Researcher: The site on this DUF3572 family protein from Phaeovulum mixes acidic side chains, hydrophobic helix surfaces and exposed loop backbone. How does an antibody Fv cover the greasy parts while still satisfying the polar groups beside them?

The target sequence is MRIGQDTAEDLAASATIWLAGDPEIAGGFLSATGLAPEDLAQVAGDRGFLLAVLDYLLQRDDWVLAFARDQGIDPALPMLARQVLAGRAGMNWT

The starting Fv is VH: EVQLQESGPSLVKPSQTLSLTCSVTGDSITDGRWNWIRKFPGNKLEYMGYIFYEGYTYYNPSLESRISITRDTSKNQYYLQLNSVTTEDTATYFCARTVLAKNSLYWGQGTTLTVSS VL: QAVVTQESALTTSPGETVTLTCRSSTGAVALLPGLNWVQEKPDHLFTGLIGGTSNRYPGVPARFSGSLIGDKAALTITGAQTEDEAIYFCALWTPKDRVFGGGTKLTVL

Backbone model:
């Protein structure tokens, strides 16, 4: 199963929106990463942030299942998106 | 550059099904999120739904009993079907492409559809 | 379902600075990365302006900026031009809703 770059980035941005909608999950993410609350409002163009969001989401199967139900997608897609983003992050595309 | 163009009838009678096509050039509909949005008389916008990777869909709950979004990847087109229309479905219908992480937001030109006896 | 509230109309003059606001019934709009500002010009010409709080879409003139004012998102036009006369929509994507505000009609006289 293969997903495109834009699909992977859109899933990561959607995961950010999902995570930001629950204060306890958002608070845990900010605490774990050391990021400021305003960083949650700035998803465009920051691949490292999107990777961190997906890595955090993927720590808990119940979060992955809830996100997938919210998006109407296969629960396997967040991991695929993470793999696509990590591959491109390692290739110096900028 | 991505371009989206809506096509379909301009007039539909109440109780019939409206069917619209979005034709896409400049990118593949197999990647990204592909939306339908409508604008009512009086400038109110309503998000209708999307089609996404492998044909996954989201529908606005207010429309869920009546709406269907499908695609034909070989033609690079996606479609809106809305069943059992009433005069309240009179609107300008837009297809749109969004990828939030890239600040990509492309709108079609819109097609006006009137529901009238 | 969230309700997104915007001013219904504002009037400004060429060269002036004008600020449009966007408020969500469900709380602090400014913390939601799904916020978008969209411009509609005559003949249904829709253009994305700002994604998130402040990220200008490519090609959007620098006079458009996004910010936070209290619990509201704000779109500021610094040095308004006559071509900026348009309807400006705030769109909010939440986990449960994908909604638009009622739009602000900006008149530039």
């Amino acid at each position: 199963m293969r997903i495109g770059q834009d699909t992977a980035e859109d899933l990561a941005a959607s995961a950010t929106i999902w995570l930001a909608g629950d204060p306890e999950i958002a608070g845990g993410f900010l605490s774990a990463t050391g990021l400021a609350p305003e960083d949650l409002a700035q998803v465009a163009g920051d691949r490292g942030f999107l990777l961190a969001v997906l890595d955090y989401l993927l720590q808990r199967d119940d979060w992955v299942l809830a996100f997938a139900r919210d998006q109407g997608i296969d629960p396997a897609l967040p991991m695929l998106a993470r793999q696509v983003l990590a591959g491109r992050a390692g290739m110096n595309w900028t | 550059e991505v371009q989206l163009q809506e096509s379909g009838p301009s007039l539909v009678k109440p109780s019939q099904t409206l069917s619209l096509t979005c034709s896409v050039t400049g990118d593949s509909i197999t990647d990204g999120r592909w939306n339908w949005i409508r604008k009512f008389p009086g400038n109110k916008l309503e998000y209708m739904g999307y089609i996404f990777y492998e044909g996954y869909t989201y529908y606005n709950p207010s429309l869920e009993s009546r709406i269907s979004i499908t695609r034909d990847t070989s033609k690079n087109q996606y479609y809106l079907q809305l069943n059992s229309v009433t005069t309240e479905d009179t609107a300008t219908y837009f297809c749109a492409r969004t990828v939030l992480a890239k600040n990509s937001l492309y709108w079609g030109q819109g097609t006006t559809l009137t529901v009238s006896s | 379902q969230a309700v997104v509230t915007q001013e219904s109309a504002l009037t400004t003059s060429p060269g002036e600075t004008v600020t449009l606001t966007c408020r969500s019934s469900t709380g602090a709009v400014a913390l939601l990365p799904g916020l978008n500002w969209v411009q509609e010009k005559p003949d249904h010409l829709f253009t994305g302006l700002i994604g998130g709080t402040s990220n200008r879409y490519p090609g959007v003139p620098a006079r458009f900026s996004g910010s936070l004012i209290g619990d509201k998102a704000a779109l500021t036009i610094t040095g308004a031009q006559t071509e900026d006369e348009a309807i400006y929509f705030c769109a909010l994507w939440t986990p449960k809703d994908r909604v638009f505000g009622g739009g602000t009609k900006l008149t530039v006289l």

Modeller: Every structure and outcome here is computed, by comparing predicted interfaces, and none is measured. Numbering runs sequentially along each chain. Binder residues carry VH or VL, and all others belong to the target. Each variant is built on, and compared with, the best design so far, the incumbent.

Researcher: Take VH Tyr56 to Arg, VH Arg97 to Asp, VL Leu31 to Asn and VL Pro95 to Gly. VH Tyr56 lies against the target's Gly72 to Asp74 and Leu77, VH Arg97 pairs with Asp6, VL Leu31 touches Pro37, and VL Pro95 meets Ile17 and Trp18. Which way does binding move?

Modeller: Sharply downward in the prediction, with no reliable pose to inspect. Putting a carboxylate where a cation faced Asp6 is a plausible cause, but the other mutations also remove side chains that make contact.

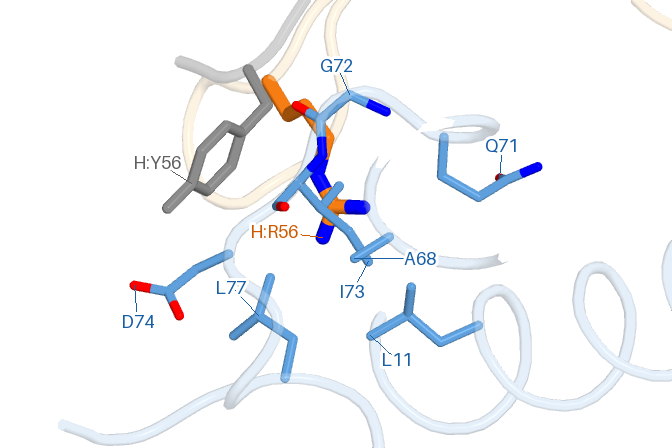
VH Tyr56 to Arg, laid onto the earlier pose near target Gly72, Ile73, Asp74 and Leu77, with the old side chain gray, the new one orange and the target blue. Each close-up shows one of several predicted models, with close polar atoms joined by dashes; some don't hold up in repeat predictions, and the text doesn't count them.

Researcher: VH Glu54 in CDR-H2 has no stable contact, and VH Val99 in CDR-H3 grazes Asp10. Do Glu54 to Gly and Val99 to Tyr reduce affinity?

Modeller: No, they raise predicted affinity greatly, and this becomes the incumbent. VH Tyr99 rests against Asp6, while VH Gly54 makes no lasting contact. The ring's longer reach may help, as may shedding a negative charge near an acidic target.

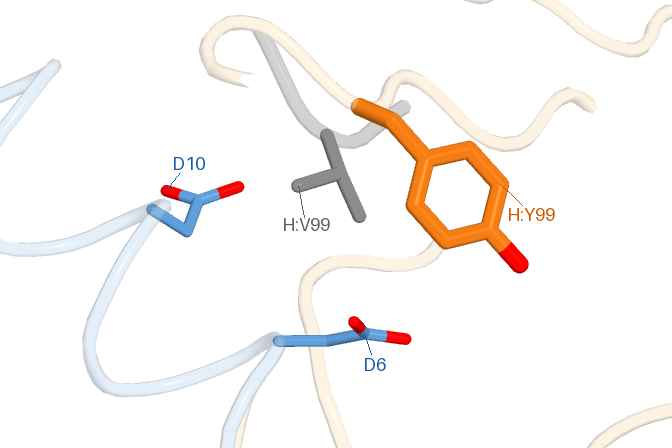
VH Val99 to Tyr, with target Asp6 and Asp10.

Researcher: VH Arg33 forms a salt bridge with Asp10 and hydrogen bonds with Ser14 and Gln71. VL Pro33 sits against Ile17 and Ala20. Would VH Arg33 to Asn with VL Pro33 to Phe hurt how the binder sticks?

Modeller: Yes, it's predicted to hurt badly. VL Phe33 extends the packing to Thr16 and Leu40, but VH Asn33 only brushes Asp10. Short and neutral, Asn cannot replace the salt bridge, which probably outweighs the added packing.

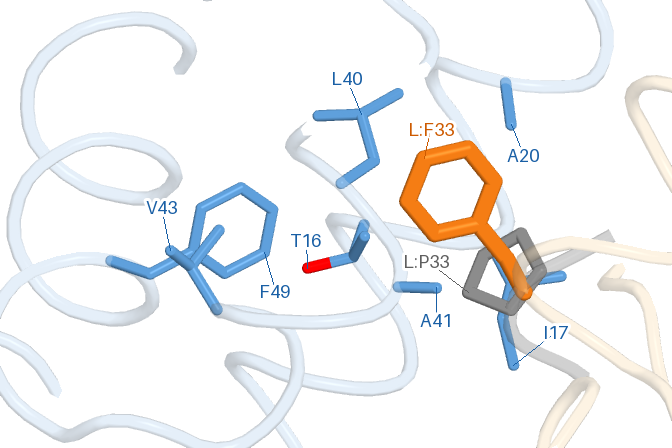
VL Pro33 to Phe, with target Thr16, Ile17, Ala20 and Leu40.

Researcher: What direction do VH Tyr53 to Glu and VL Gly34 to Pro take? The tyrosine covers Met1, Ile3, Thr7 and Leu77 and hydrogen-bonds to the Arg2 backbone. The glycine skims Ile17.

Modeller: Modelled binding deteriorates. VH Glu53 hydrogen-bonds to Thr7 and the Gly4 backbone but gives up Met1 and Leu77, while VL Pro34 contacts Ile17 and Val43. I suspect that a carboxylate is a poor cover for the hydrophobic patch around VH 53.

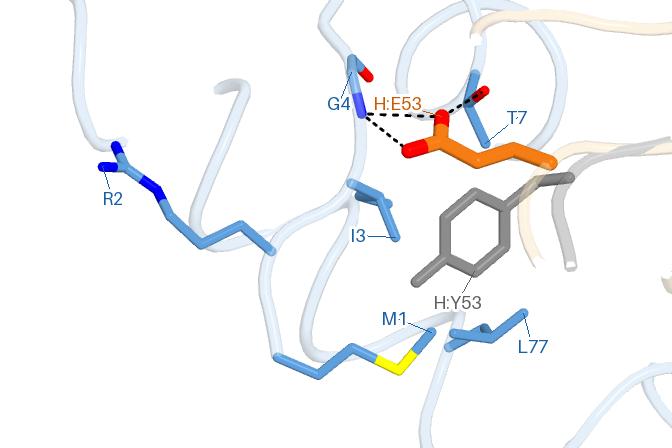
VH Tyr53 to Glu, with target Met1 to Gly4, Thr7 and Leu77.

Researcher: Consider VH Lys102 to Arg, plus VL Pro33 to Ile, Thr53 to Ile and Lys96 to Arg. VH Lys102 pairs with Asp6, and VL Pro33 meets Ile17 and Ala20. VL Thr53 is marginally in touch with Ala41 and Gln42, as VL Lys96 is with Asp70. Does affinity drop?

Modeller: No, it is predicted to rise, giving a new incumbent. VH Arg102 bridges Asp6 and Glu9, VL Ile33 nestles against Ile17 and Leu40, and VL Ile53 just reaches Ala41. VL Arg96 hydrogen-bonds to the backbone of Asp70 and Gln71. Arginine's broad guanidinium group can engage several oxygens at once, which may help, though no mutation is isolated here.

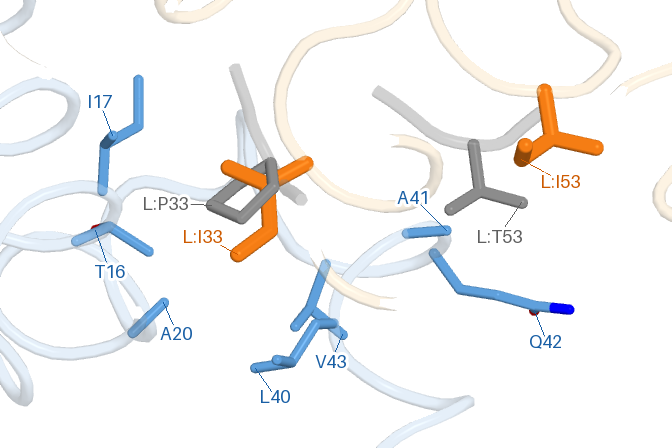
VL Pro33 to Ile and VL Thr53 to Ile, with target Ile17, Leu40, Ala41 and Gln42.

Researcher: VH Tyr99 now touches Asp6 only lightly, and VL Arg96 has those backbone bonds. Would VH Tyr99 to Glu and VL Arg96 to Asn weaken the hold?

Modeller: Yes, the predicted loss is large. VH Glu99 brings negative charge close to Asp6, and VL Asn96 keeps no stable contact. Repulsion and lost hydrogen bonds could both contribute.

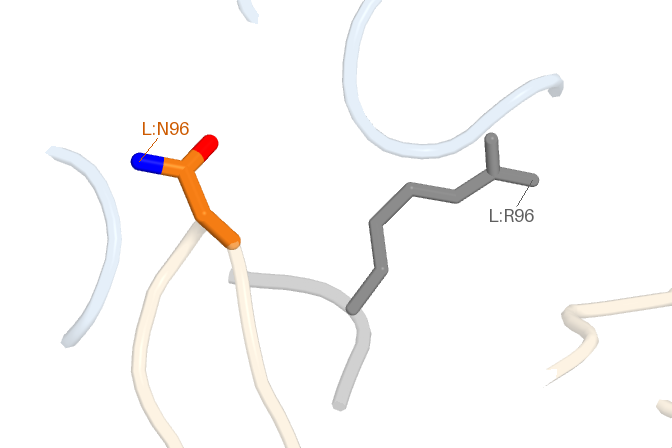
VL Arg96 to Asn, with the old binder laid onto the new pose and no target residue near enough to draw.

Researcher: VH Tyr56 lies on Gly72 and Ile73 and hydrogen-bonds to the Asp74 backbone. VH Leu100 spans Asp10, Ala13, Ser14 and Ile17. Where does binding go with Tyr56 to Leu and Leu100 to Lys?

Modeller: Far downward, as computed. VH Leu56 retains only Ile73, and VH Lys100 trades the helix packing for glancing contact with Asp6 and Glu9. A positive charge near acids seems not to make up for lost fit.

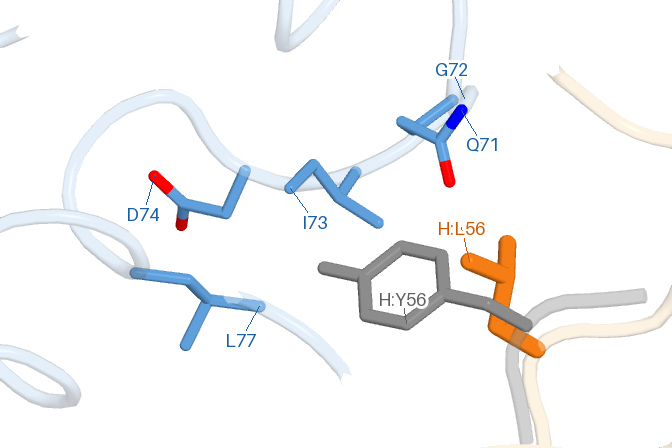
VH Tyr56 to Leu, with target Gly72, Ile73, Asp74 and Leu77.

Researcher: VH Asp31 in CDR-H1 sits against Gly4 and Asp6, despite the like charge. It hydrogen-bonds to the Asp6 and Thr7 backbone and to the Thr7 side chain. VL Leu32 rests on Ala41. Do VH Asp31 to Ser and VL Leu32 to Arg lower affinity?

Modeller: Yes, predicted affinity falls steeply. VH Ser31 keeps a bond to Thr7 but loses the backbone bonds, and VL Arg32 merely skirts Pro37, Glu38 and Ala41. Backbone NH groups at the start of a helix lack partners within it, so the aspartate may be capping them, a role worth more than the repulsion costs.

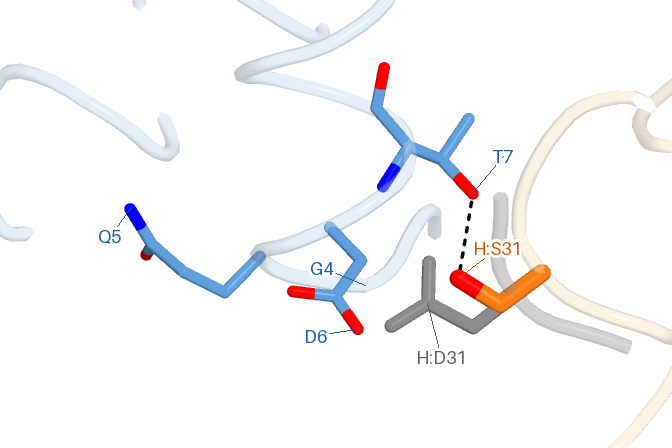
VH Asp31 to Ser, with target Gly4 to Thr7.

Researcher: Would VH Asp31 to Arg with VH Arg33 to Phe hurt? The aspartate bonds to that helix start, and the arginine to Asp10 and Ser14.

Modeller: Yes, severely in the prediction, and no trustworthy pose emerges. Arg might seem a natural partner for Asp6, but it cannot accept hydrogen bonds from backbone NH groups, and Phe cannot form a salt bridge. Either loss could be responsible.

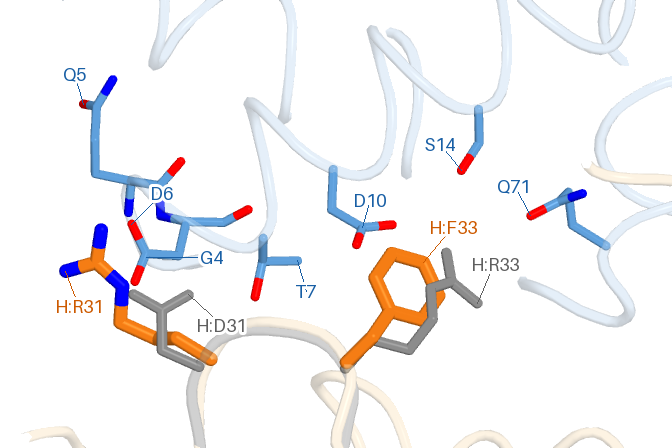
VH Asp31 to Arg and VH Arg33 to Phe, laid onto the earlier pose near target Asp6, Thr7, Asp10 and Ser14.

Researcher: Take VH Phe52 to Ser, VH Tyr53 to Asn, VL Leu32 to Ile and VL Pro95 to Ile. VH Phe52 contacts Thr7, Asp10, Leu11 and Ile73, and VH Tyr53 meets Arg2, Ile3, Thr7 and Leu77. The VL residues touch Ala41 and Ile17, respectively. Which direction?

Modeller: Modelled binding deteriorates greatly, and the pose is too uncertain to read. Exchanging both CDR-H2 rings for small polar groups probably leaves hydrophobic surface uncovered, although the VL mutations may share the blame.

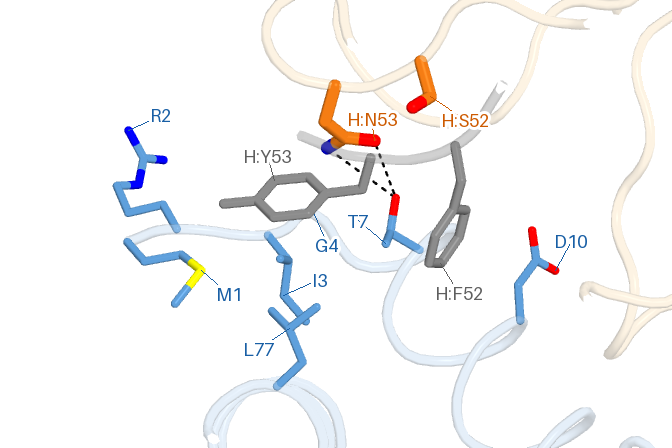
VH Tyr53 to Asn and VH Phe52 to Ser, with target Ile3, Thr7, Asp10 and Leu77.

Researcher: VH Thr30 grazes Thr7, while VH Tyr56 holds the Gly72 to Asp74 loop. Do Thr30 to Asn and Tyr56 to Pro reduce affinity?

Modeller: Yes, the expected drop is large. VH Asn30 has no lasting contact. VH Pro56 still meets Gly72 and Ile73 but lacks the Asp74 bond, and nearby VH Tyr53 loses Arg2, Ile3 and Thr7. Proline's constrained backbone may be distorting CDR-H2.

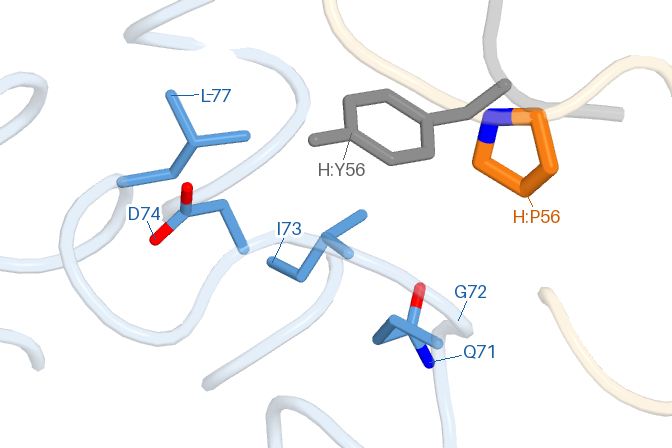
VH Tyr56 to Pro, with target Gly72, Ile73 and Asp74.

Researcher: How about VH Asp31 to Asn, VH Gly32 to Ala, VL Val29 to Leu and VL Arg96 to Asn? VH Asp31 and the VH Gly32 backbone bond to the helix start, VL Val29 brushes Ala20, and VL Arg96 grips Asp70 and Gln71. Would it stick less well?

Modeller: Yes, it's predicted to stick much less well, with no dependable pose. Asn resembles Asp in shape but lacks the charge that suits a helix start. That is only one candidate, since the VL arginine goes too.

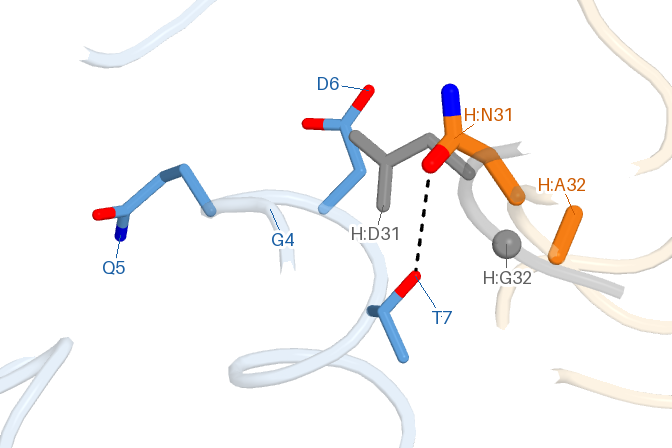
VH Asp31 to Asn and VH Gly32 to Ala, with target Gly4 to Thr7.

Researcher: Within VH alone, which way do Asp31 to Leu and Gly32 to Tyr move binding? The old pair bonds to Asp6 and Thr7.

Modeller: Strongly downward in the prediction. VH Leu31 finds no stable contact, VH Tyr32 only skims Asp6, and VH Arg97 loses its salt bridge to Asp6. This polar corner appears to need precise hydrogen bonding more than bulk.

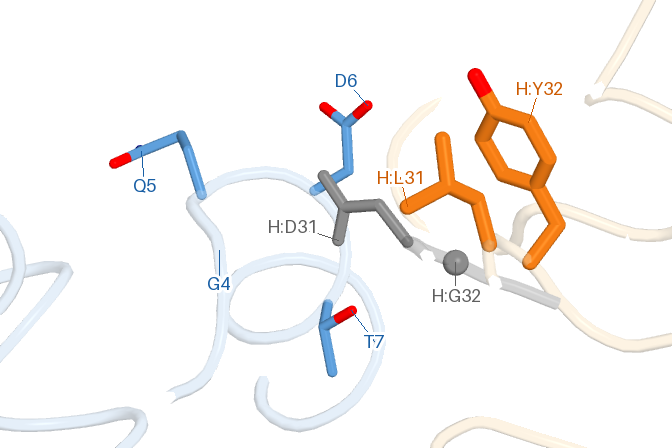
VH Asp31 to Leu and VH Gly32 to Tyr, with target Gly4 to Thr7.

Researcher: VH Tyr53 bonds to the Arg2 backbone and covers Ile3, Thr7 and Leu77. VL Arg98 makes no regular contact. Do VH Tyr53 to Phe and VL Arg98 to Phe cost affinity?

Modeller: No, predicted affinity rises, and this takes over as incumbent. VH Phe53 lies across Met1, Arg2, Ile3, Thr7 and Leu77, and VH Tyr56 regains Leu77. The ring seems to matter more than the hydroxyl, consistent with the Glu and Asn variants. VL Phe98 stays out of contact, so any contribution from it is unexplained.

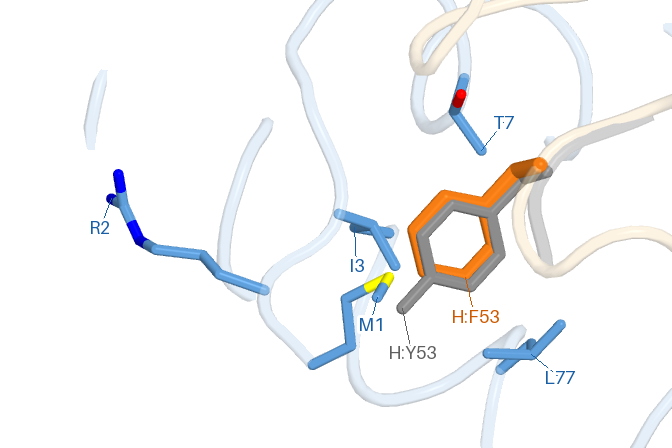
VH Tyr53 to Phe, with target Met1, Arg2, Ile3, Thr7 and Leu77.

Researcher: VL Leu32 rests on Ala41, and VL Asp97 has no steady partner. Would Leu32 to Ser and Asp97 to Gln hurt?

Modeller: No, the prediction shows no real effect, so the incumbent stays. VL Ser32 hydrogen-bonds to the Ala41 backbone, and VL Gln97 remains unengaged. The new bond may offset packing lost around Ile17 and Leu40.

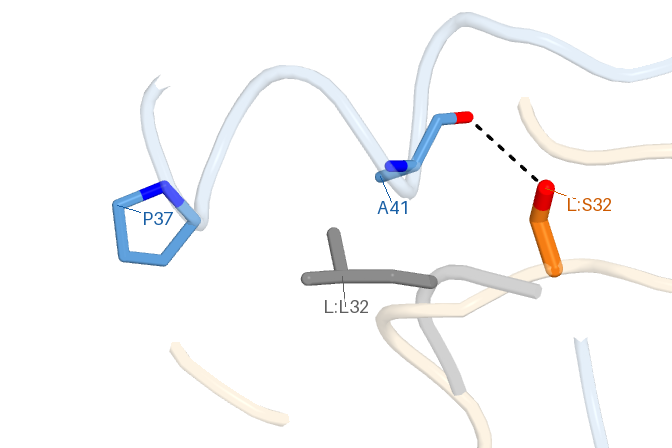
VL Leu32 to Ser, with target Pro37 and Ala41.

Researcher: And the direction for VH Asp31 to Thr with VL Arg96 to Gln? The old residues bond to target backbone, at Asp6 and Thr7 and at Asp70 and Gln71, respectively.

Modeller: Computed binding falls a long way. Both replacements make only fleeting contact, and VH Gly32 and VH Phe52 lose Thr7. Neutral polar groups apparently cannot stand in for this charged pair.

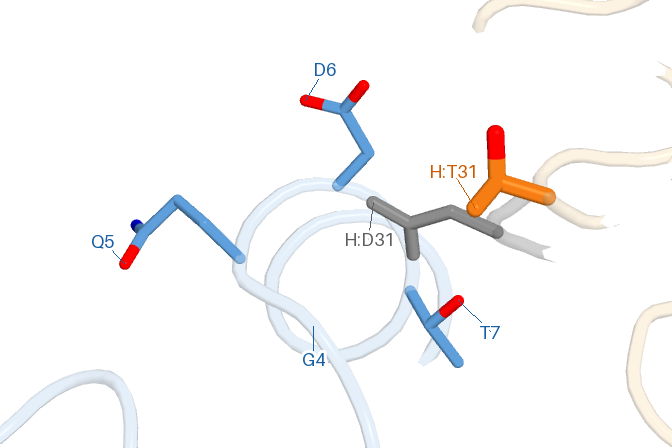
VH Asp31 to Thr, with target Gly4 to Thr7.

Researcher: Which design comes out best overall?

Modeller: The one combining VH Phe53, Gly54, Tyr99 and Arg102 with VL Ile33, Ile53, Arg96 and Phe98. It is predicted to bind far better than the start, with a confidently modelled interface, although the VH Arg102 salt bridges do not persist in it.

Its sequence is VH: EVQLQESGPSLVKPSQTLSLTCSVTGDSITDGRWNWIRKFPGNKLEYMGYIFFGGYTYYNPSLESRISITRDTSKNQYYLQLNSVTTEDTATYFCARTYLARNSLYWGQGTTLTVSS VL: QAVVTQESALTTSPGETVTLTCRSSTGAVALLIGLNWVQEKPDHLFTGLIGGISNRYPGVPARFSGSLIGDKAALTITGAQTEDEAIYFCALWTPRDFVFGGGTKLTVL

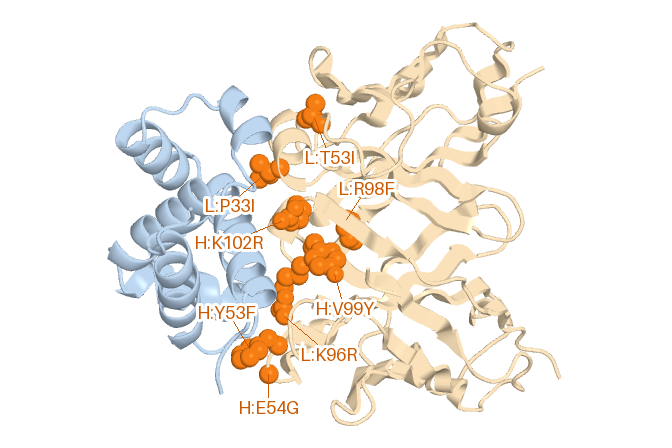
The whole final complex, with the target pale blue, the binder pale orange and side chains that differ from the start as orange spheres.

Researcher: What does this target want from a binder?

Modeller: The predictions favor Asp at VH 31 and Gly at VH 32 against the helix start, with Arg at VH 33 and VH 97 for target Asp10 and Asp6. They favor Arg at VL 96 for the Asp70 and Gln71 backbone.

For packing, they favor Phe at VH 52 and VH 53 over the surface around Ile3, Leu11, Ile73 and Leu77, with Tyr at VH 56 and VH 99. Hydrophobic VH Leu100, VL Ile33 and VL Pro95 suit the helix face from Asp10 to Ile17, while VL 32 tolerates Ser.

They disfavor new acids near Asp6, small polar or charged replacements for the CDR-H2 rings, and any tested substitute for VH Asp31. Because mutations always come in groups, each preference remains an inference.